Q: The target is a GIY-YIG nuclease family protein from Nitrosocosmicus.

Target sequence: MAYKIILSSGKEIYLGLEKSVDRITIQNTLPLPPDIKIIYELSPNKSKFLNELKVHLMQMEVSTEIYPSFEKLESINLANFIYFDGFSRNKLIHEIHKLADATDLVFIMWKKFTESHLPSDGQKS

Starting minibinder: NEVFTEKELLKLILKTLVIDFAESGEDEAKIIVESDDFRVEITLSKDQGTVYLILRDKDDNIILNVTKEAPPDEEIIEALEEAIEELAEVLQ

The two are predicted to dock like this:
Amino acid sequence: MAYKIILSSGKEIYLGLEKSVDRITIQNTLPLPPDIKIIYELSPNKSKFLNELKVHLMQMEVSTEIYPSFEKLESINLANFIYFDGFSRNKLIHEIHKLADATDLVFIMWKKFTESHLPSDGQKS
Amino acid sequence: NEVFTEKELLKLILKTLVIDFAESGEDEAKIIVESDDFRVEITLSKDQGTVYLILRDKDDNIILNVTKEAPPDEEIIEALEEAIEELAEVLQ
Repeated sequence: MAYKIILSSGKEIYLGLEKSVDRITIQNTLPLPPDIKIIYELSPNKSKFLNELKVHLMQMEVSTEIYPSFEKLESINLANFIYFDGFSRNKLIHEIHKLADATDLVFIMWKKFTESHLPSDGQKS
Repeated sequence: NEVFTEKELLKLILKTLVIDFAESGEDEAKIIVESDDFRVEITLSKDQGTVYLILRDKDDNIILNVTKEAPPDEEIIEALEEAIEELAEVLQ
């Protein structure tokens, strides 16, 4: 089961129970916008982008999965977990905010990535 | 034995988000929680001291419509907790 939470900011976070492993899941799936997907598929810098993204998300302690593959990136899933024996309300709100911040990070990095593939005012070739 | 039920998780989500709002500097908040079966919308105002809670079923019918007011010398959290308990009774 899962609840979709829509925060006042408009961000969506999904919370669920995984009773078989005694934990709460906190996640969101971020689809690539079609124009960014095209830039990504043609880019020679896919590896650099994903490695930088993974490093930042690891530093935030946010789990990341890509779908369907490195070559054909369509979406990024951000996730974390709270096990029942380590639960507190303070931890729940912390993890919600962290996932919201991680979402912002992904969009910031997508924006930077697309901008690096656009002609600049000083392009000479 | 289960430590959490879906109903207890819902109550916990709502109470947690309200405490976060109460500790923030924001005056107003709108919190929406959805499942396959229902949608809960909570609207809060610190300046007005008001809580509105609307519960809709999967067909968008209003099942519960609660308005609570907190006196100026009381925290909005208490009014919200009353609204959440009414919600929990309806979702039984």

A: All structures and binding outcomes here come from computation, not measurement.

Q: Binder L10 touches target Y3, I13 touches target Y3, I5 and L15, T16 meets target L92 and I93, and binder L17 meets target I5. Do L10F, I13W, T16R and L17N undermine predicted binding?

A: Yes, severely. No reliable bound arrangement emerges. Adding bulk, charge and polarity to this helix face probably spoils its fit against a hydrophobic surface, though no single change can be blamed.

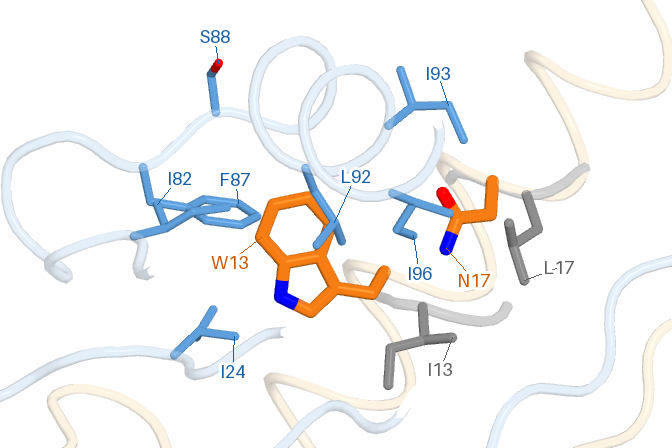
I13W and L17N are overlaid on the earlier pose near target F87, L92, I93 and I96, with old side chains gray, new ones orange and target residues blue. Throughout, dashed lines are the polar contacts of just the one model drawn; the discussion ignores those that don't recur across predictions.

Q: In the binder's first strand, I32 packs against target I6 and pairs with its backbone, while V33 touches target Y3. Say we introduce I32G and V33N. Predicted gain, loss, or no real change?

A: A large loss, with no dependable placement on the target. Glycine and asparagine favor strands less and offer less hydrophobic surface, which may loosen both pairing and packing.

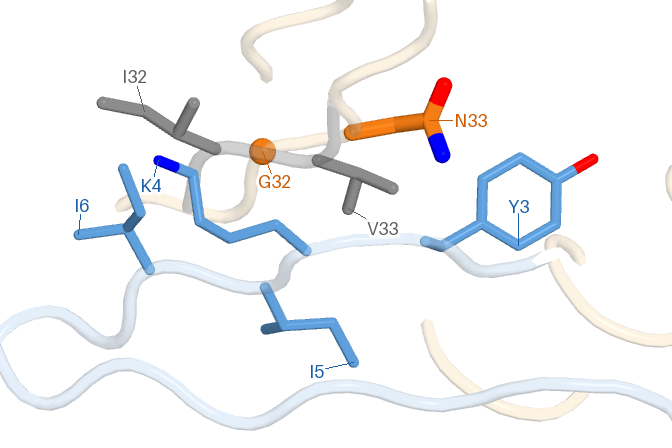
I32G and V33N are overlaid on the earlier pose beside target Y3, K4, I5 and I6.

Q: Binder K7 grazes target Y3, T16 meets target L92 and I93, and E34 holds target K4 through backbone pairing, packing and a salt bridge. Which way does predicted affinity move with K7R, T16Q and E34D?

A: Downward. R7 remains peripheral, Q16 trades target L92 for R89, and D34 loses only the salt bridge. Binder I13 also shifts from target Y3 to L92, so altered helix packing may contribute.

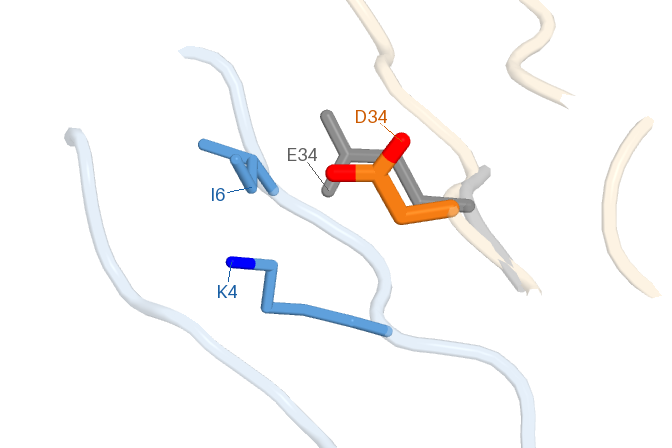
E34D is shown with target K4 and I6.

Q: In the binder's opening loop, V3 has no lasting contact and F4 touches target L17, I24, F84 and F87. On the helix, L12 meets target F87 and R89. Do V3F, F4M and L12E undermine modelled binding?

A: No, they build on it, and this design becomes the running best. F3 stays free, and M4 keeps the old contacts except target I24. E12 retains target F87 and forms a salt bridge with R89, against which binder K15 now packs. The charge pairing may help, but its effect is not isolated.

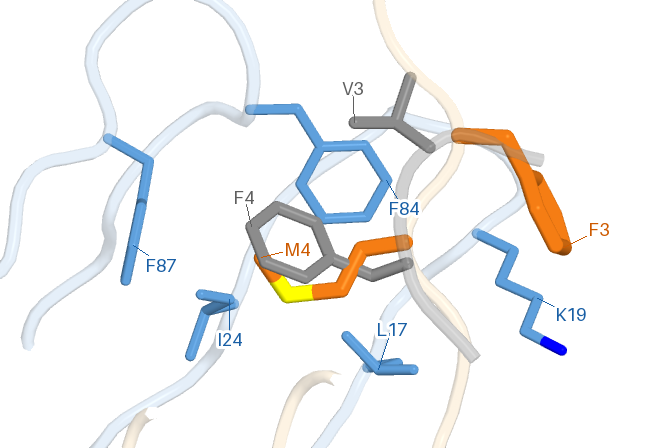
F4M and V3F are shown with target L17, I24, F84 and F87.

Q: Binder L10 rests on target Y3, and I32 pairs with target I6. Say we introduce L10K and I32V. Is a gain, a loss or no real change expected?

A: A large loss, leaving no trustworthy bound structure. Valine is a mild substitution in a strand, so the charge replacing leucine beside target Y3 is the likelier culprit.

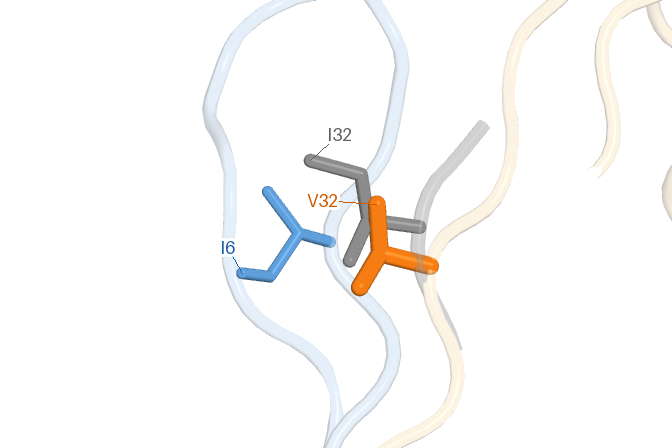
I32V is shown beside target I6.

Q: Binder E2 and I19 skim target F84 and R89, respectively. D20 touches target I93 and hydrogen-bonds to H97, and E34 pairs with target K4. Where does computed affinity go with E2N, I19M, D20Q and E34D?

A: Sharply downward. N2 and M19 make little or no contact, and Q20 keeps its bond to target H97 but leaves I93. D34 retains the salt bridge this time. These modest differences do not explain so large a drop.

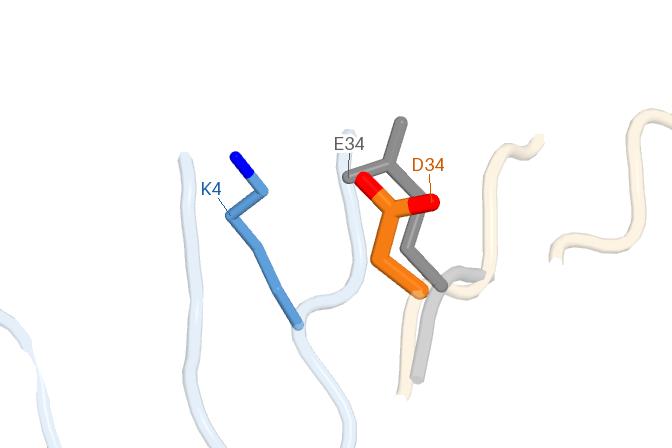
E34D is shown beside target K4.

Q: Binder L9 nestles among target Y3, G16, L17 and I24, while E34 pairs with target K4. Do L9I and E34R undermine the running best's predicted binding?

A: Yes, badly, and the binder shifts. I9 loses target Y3 and G16 while gaining F84, R34 pairs with target A2 instead, and binder M4 loses its packing. Repulsion between arginine and target K4 could displace the strand, and isoleucine may fit the helix site poorly.

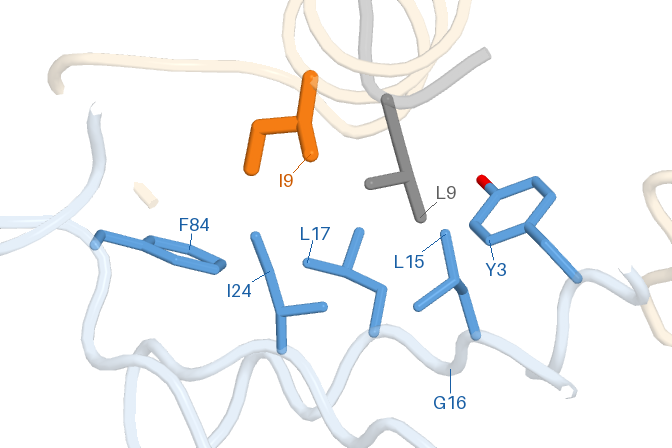
L9I is shown among target Y3, G16, L17, I24 and F84.

Q: Binder E2, I19 and A29 only brush target F84, R89 and S8, respectively, and I31 has no stable contact. Suppose we make E2P, I19R, A29S and I31E. Predicted gain, loss, or neither?

A: Gain, and all four changes carry forward. S29 hydrogen-bonds to target S8 and E31 packs against target L7, while P2 and R19 have no steady partners. The new contacts plausibly secure this end of the strand, although the credit belongs to the set.

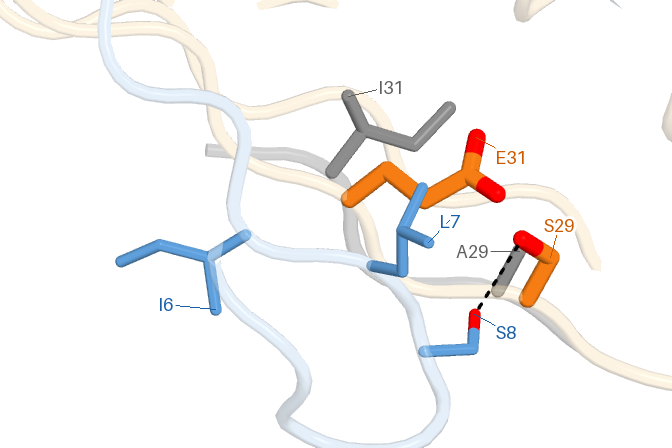
I31E and A29S are shown with target I6, L7 and S8.

Q: Binder E12 contacts target F87 and R89, while E31, E34 and S35 meet target L7, K4 and Y3, respectively. Which direction does modelled affinity take with E12I, E31N, E34S and S35D?

A: It stays about level, so the running best stands. I12 keeps target F87, N31 bonds to the backbone of target S8, S34 keeps its backbone pairing, and D35 still touches target Y3. The salt bridges to target R89 and K4 vanish, suggesting they are dispensable or offset by new bonds, including backbone pairing between binder K30 and target S8.

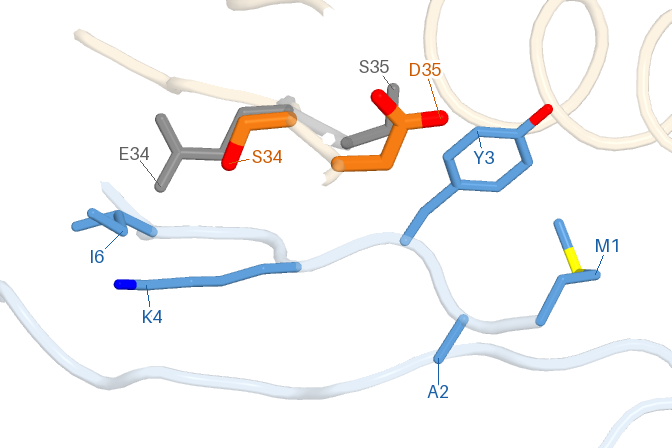
E34S and S35D are shown with target A2, Y3 and K4.

Q: Binder E6 touches target M1 and L17, bonds to Y3 and forms a salt bridge with K19. E12 meets target F87 and R89, and K30's backbone bonds to target S8. Do E6D, E12V and K30E undermine predicted binding?

A: No, the design keeps pace, though it is not adopted. D6 retains target M1 and Y3, V12 retains target F87, and E30 keeps the backbone bond. The salt bridges to target K19 and R89 disappear, as does binder S29's hydrogen bond, so the remaining packing and backbone bonds appear sufficient here.

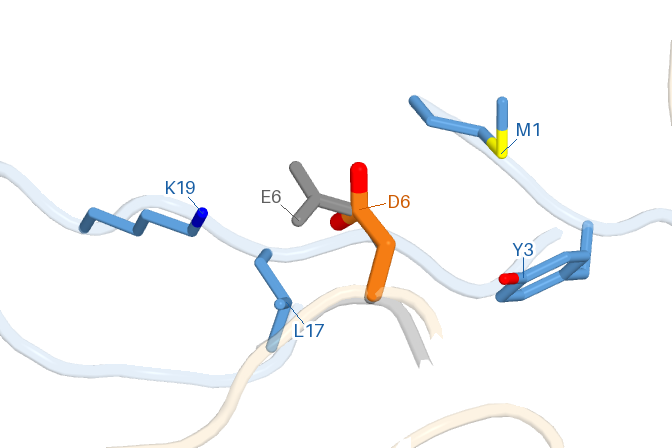
E6D is shown with target M1, Y3, L17 and K19.

Q: Binder E6 and E12 have those same partners, binder L17 grazes target I5 and L7, and V33 skims target Y3, K4 and I5. Say we make E6N, E12L, L17R and V33Y. Computed gain, loss, or no real change?

A: A large loss. N6 keeps only its backbone bond to target Y3, L12 touches target F87, and R17 reaches target I96. Y33 presses on target I5 while binder I13 loses that contact, suggesting that tyrosine crowds the space between helix and strand.

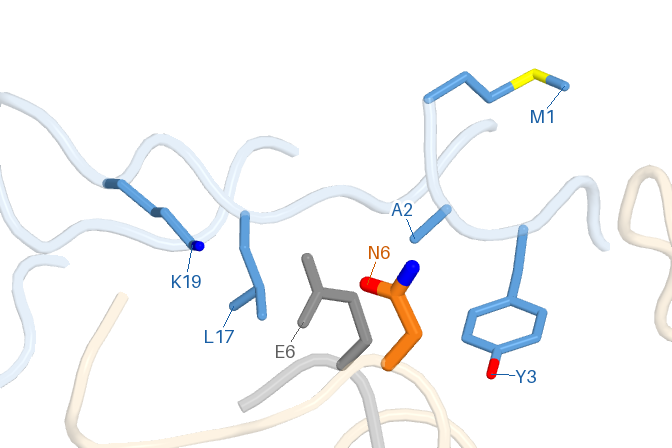
E6N is shown with target M1, Y3, L17 and K19.

Q: Binder L9 sits against target Y3, G16, L17 and I24, and K30's backbone bonds to target S8. Which way does expected affinity move with L9I and K30V?

A: Steeply downward. I9 again loses target Y3 and G16, and V30 loses its bond. Binder M4 sheds packing and E6 its salt bridge. Isoleucine branches closer to the backbone than leucine, which may unseat this end of the helix, though K30V could share the blame.

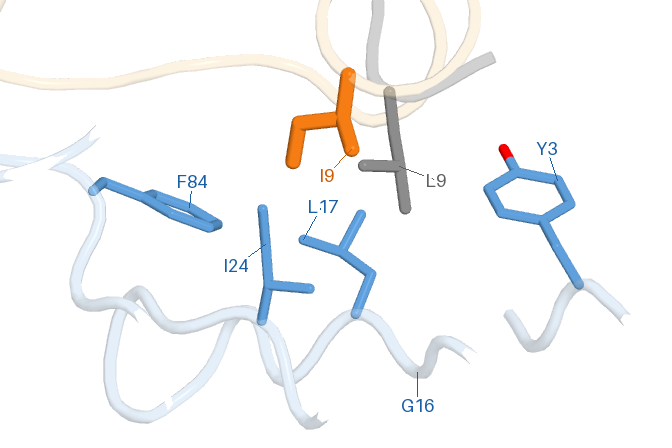
L9I is shown with target Y3, G16, L17 and I24.

Q: Binder K7 lightly brushes target Y3, and T16 lies against target L92 and I93. Do K7L and T16S undermine modelled binding?

A: No, they improve it, and both enter the running best. Binder L7 remains marginal, S16 touches only target I93, and binder K30 gains backbone pairing with target S8. A smaller side chain may let the binder settle, or leucine may stabilize its helix. The contacts cannot separate these possibilities.

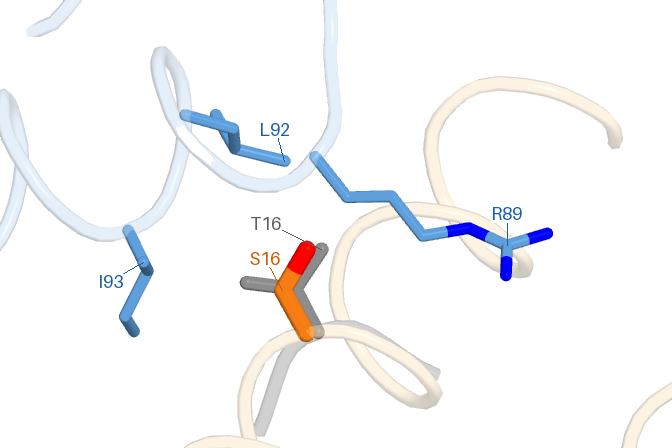
T16S is shown with target R89, L92 and I93.

Q: Binder L7 grazes target Y3, L9 meets target Y3, G16, L17 and I24, I13 covers target Y3, I5 and L15, and D20 contacts target I93 and H97. With L7I, L9F, I13L and D20T, is the prediction gain, loss, or neither?

A: A large loss. Binder I7 has no steady partner, F9 exchanges target G16 and L17 for L15 and F87, and L13 exchanges target Y3 for L92. T20 touches target I93 and H97 without the hydrogen bond. This surface seems to need particular shapes as well as hydrophobicity.

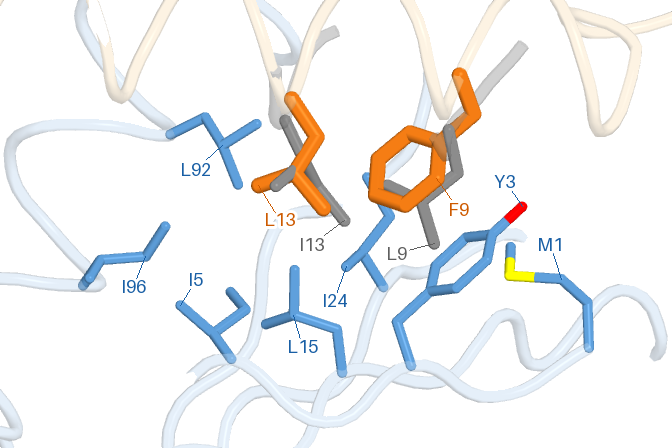
L9F and I13L are shown with target Y3, I5, L15, I24 and L92.

Q: Binder L10 and V33 both lean on target Y3. Where does predicted affinity go with L10Y and V33Y?

A: Far downward, and the binder cannot be placed with confidence. Two bulky rings probably overfill the space around the target's own tyrosine.

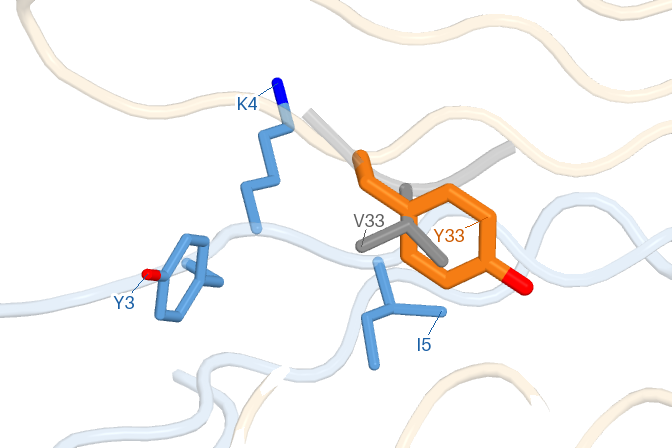
V33Y is shown with target Y3, K4 and I5.

Q: Binder S16 touches target I93, E31 touches target L7, and Y52, in the binder's third strand, has no lasting target contact. Do S16A, E31V and Y52T undermine computed binding?

A: Yes, they weaken it. A16 moves to target R89 and L92, V31 keeps target L7, and T52 stays uninvolved. Binder K30 loses its backbone bonds to target S8, a possible cause, though an effect of Y52T on the fold cannot be excluded.

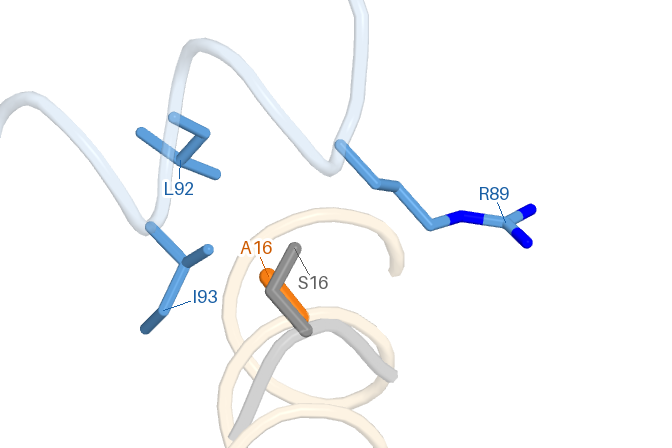
S16A is shown with target R89, L92 and I93.

Q: Binder I13 contacts target Y3, I5 and L15, and S29 hydrogen-bonds to target S8. Say we introduce I13W and S29T. Predicted gain, loss, or no real change?

A: Loss. W13 leaves target Y3 and spreads across I5, L7, L15, L92 and I96, while binder T29 and K30 lose the bonds to target S8. The large ring may gain its packing by wedging the neighboring strand away.

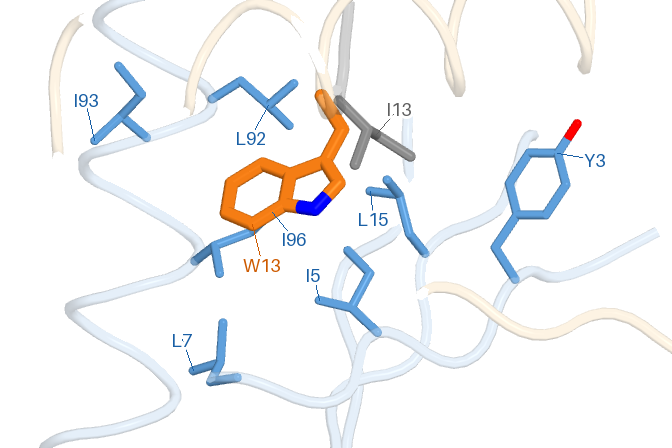
I13W is shown among target Y3, I5, L7, L15, L92 and I96.

Q: Binder K15 lies against target R89 despite their like charges, and binder L17 skims target I5, L7 and I93. E31 meets target L7, and E34 pairs with target K4. Which way does modelled affinity move with K15P, L17I, E31N and E34Q?

A: Downward. P15 still touches target R89, I17 grazes target I93, N31 bonds to the backbone of target S8, and Q34 keeps its pairing without the salt bridge. Proline may disturb the helix enough to outweigh both the relieved repulsion and a new salt bridge from binder E81 to target R89.

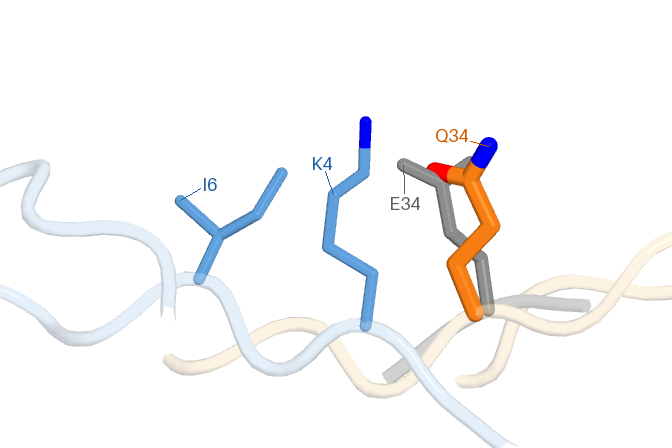
E34Q is shown with target K4 and I6.

Q: Binder S16 rests on target I93, and K30 makes backbone bonds to target S8. Do S16Y and K30A undermine predicted binding?

A: Yes, they do. Y16 reaches target I93, I96 and H97, but binder D20 loses target I93, and neither A30 nor S29 bonds to target S8. Tyrosine's bulk and alanine's weak strand preference could each loosen that end of the interface.

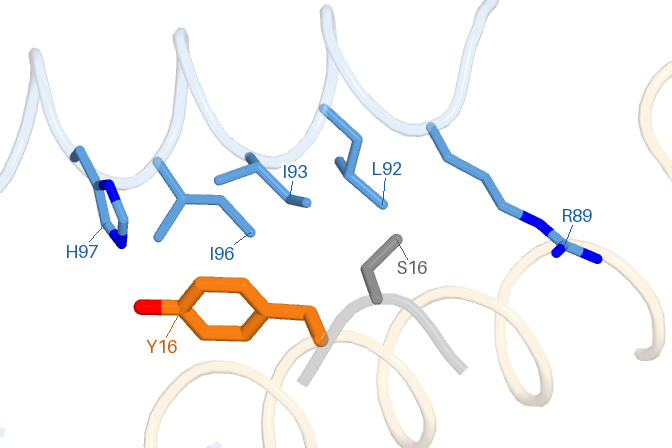
S16Y is shown with target I93, I96 and H97.

Q: Which design comes out best overall?

A: The one combining V3F, F4M and L12E with E2P, I19R, A29S and I31E, followed by K7L and T16S. Its predicted binding is far better than the start's, and its interface is modelled with confidence.

Final sequence: NPFMTELELLKEILKSLVRDFAESGEDESKEIVESDDFRVEITLSKDQGTVYLILRDKDDNIILNVTKEAPPDEEIIEALEEAIEELAEVLQ

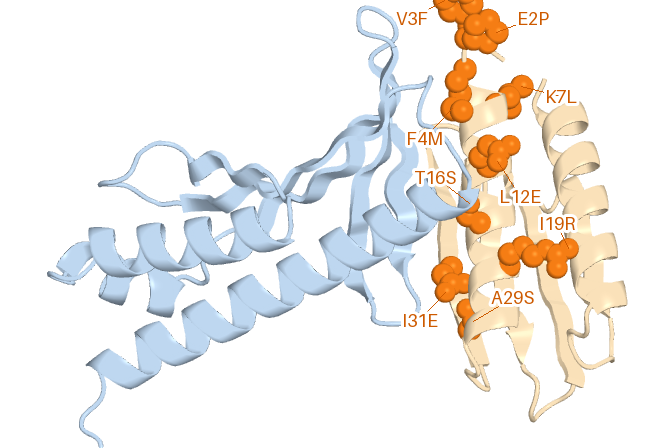
The whole final complex is shown with the target pale blue, the binder pale orange and side chains that differ from the start as orange spheres.

Q: What does this target want from a binder?

A: The predictions favor a strand paired with the target's backbone beside a closely fitting helix. Binder positions 34, 32 and 30 pair with target K4, I6 and S8, supported by a small hydrogen-bonding serine at 29 and branched hydrophobic residues at 32 and 33. On the helix, leucines at 9 and 10 and isoleucine at 13 fit around target Y3 and its hydrophobic neighbors. Binder M4 covers target L17, F84 and F87, a small hydroxyl-bearing residue suits position 16 beside target I93, and D20 hydrogen-bonds to target H97.

Glutamates at binder positions 6, 12 and 34 complement target K19, R89 and K4, though some designs lose those salt bridges at no evident predicted cost. Because the changes come in groups, each preference is an inference. With that caution, the predictions favor avoiding aromatic bulk at binder positions 9, 10, 13, 16 and 33, isoleucine at 9, charge at 10, proline within the helix and glycine in the pairing strand.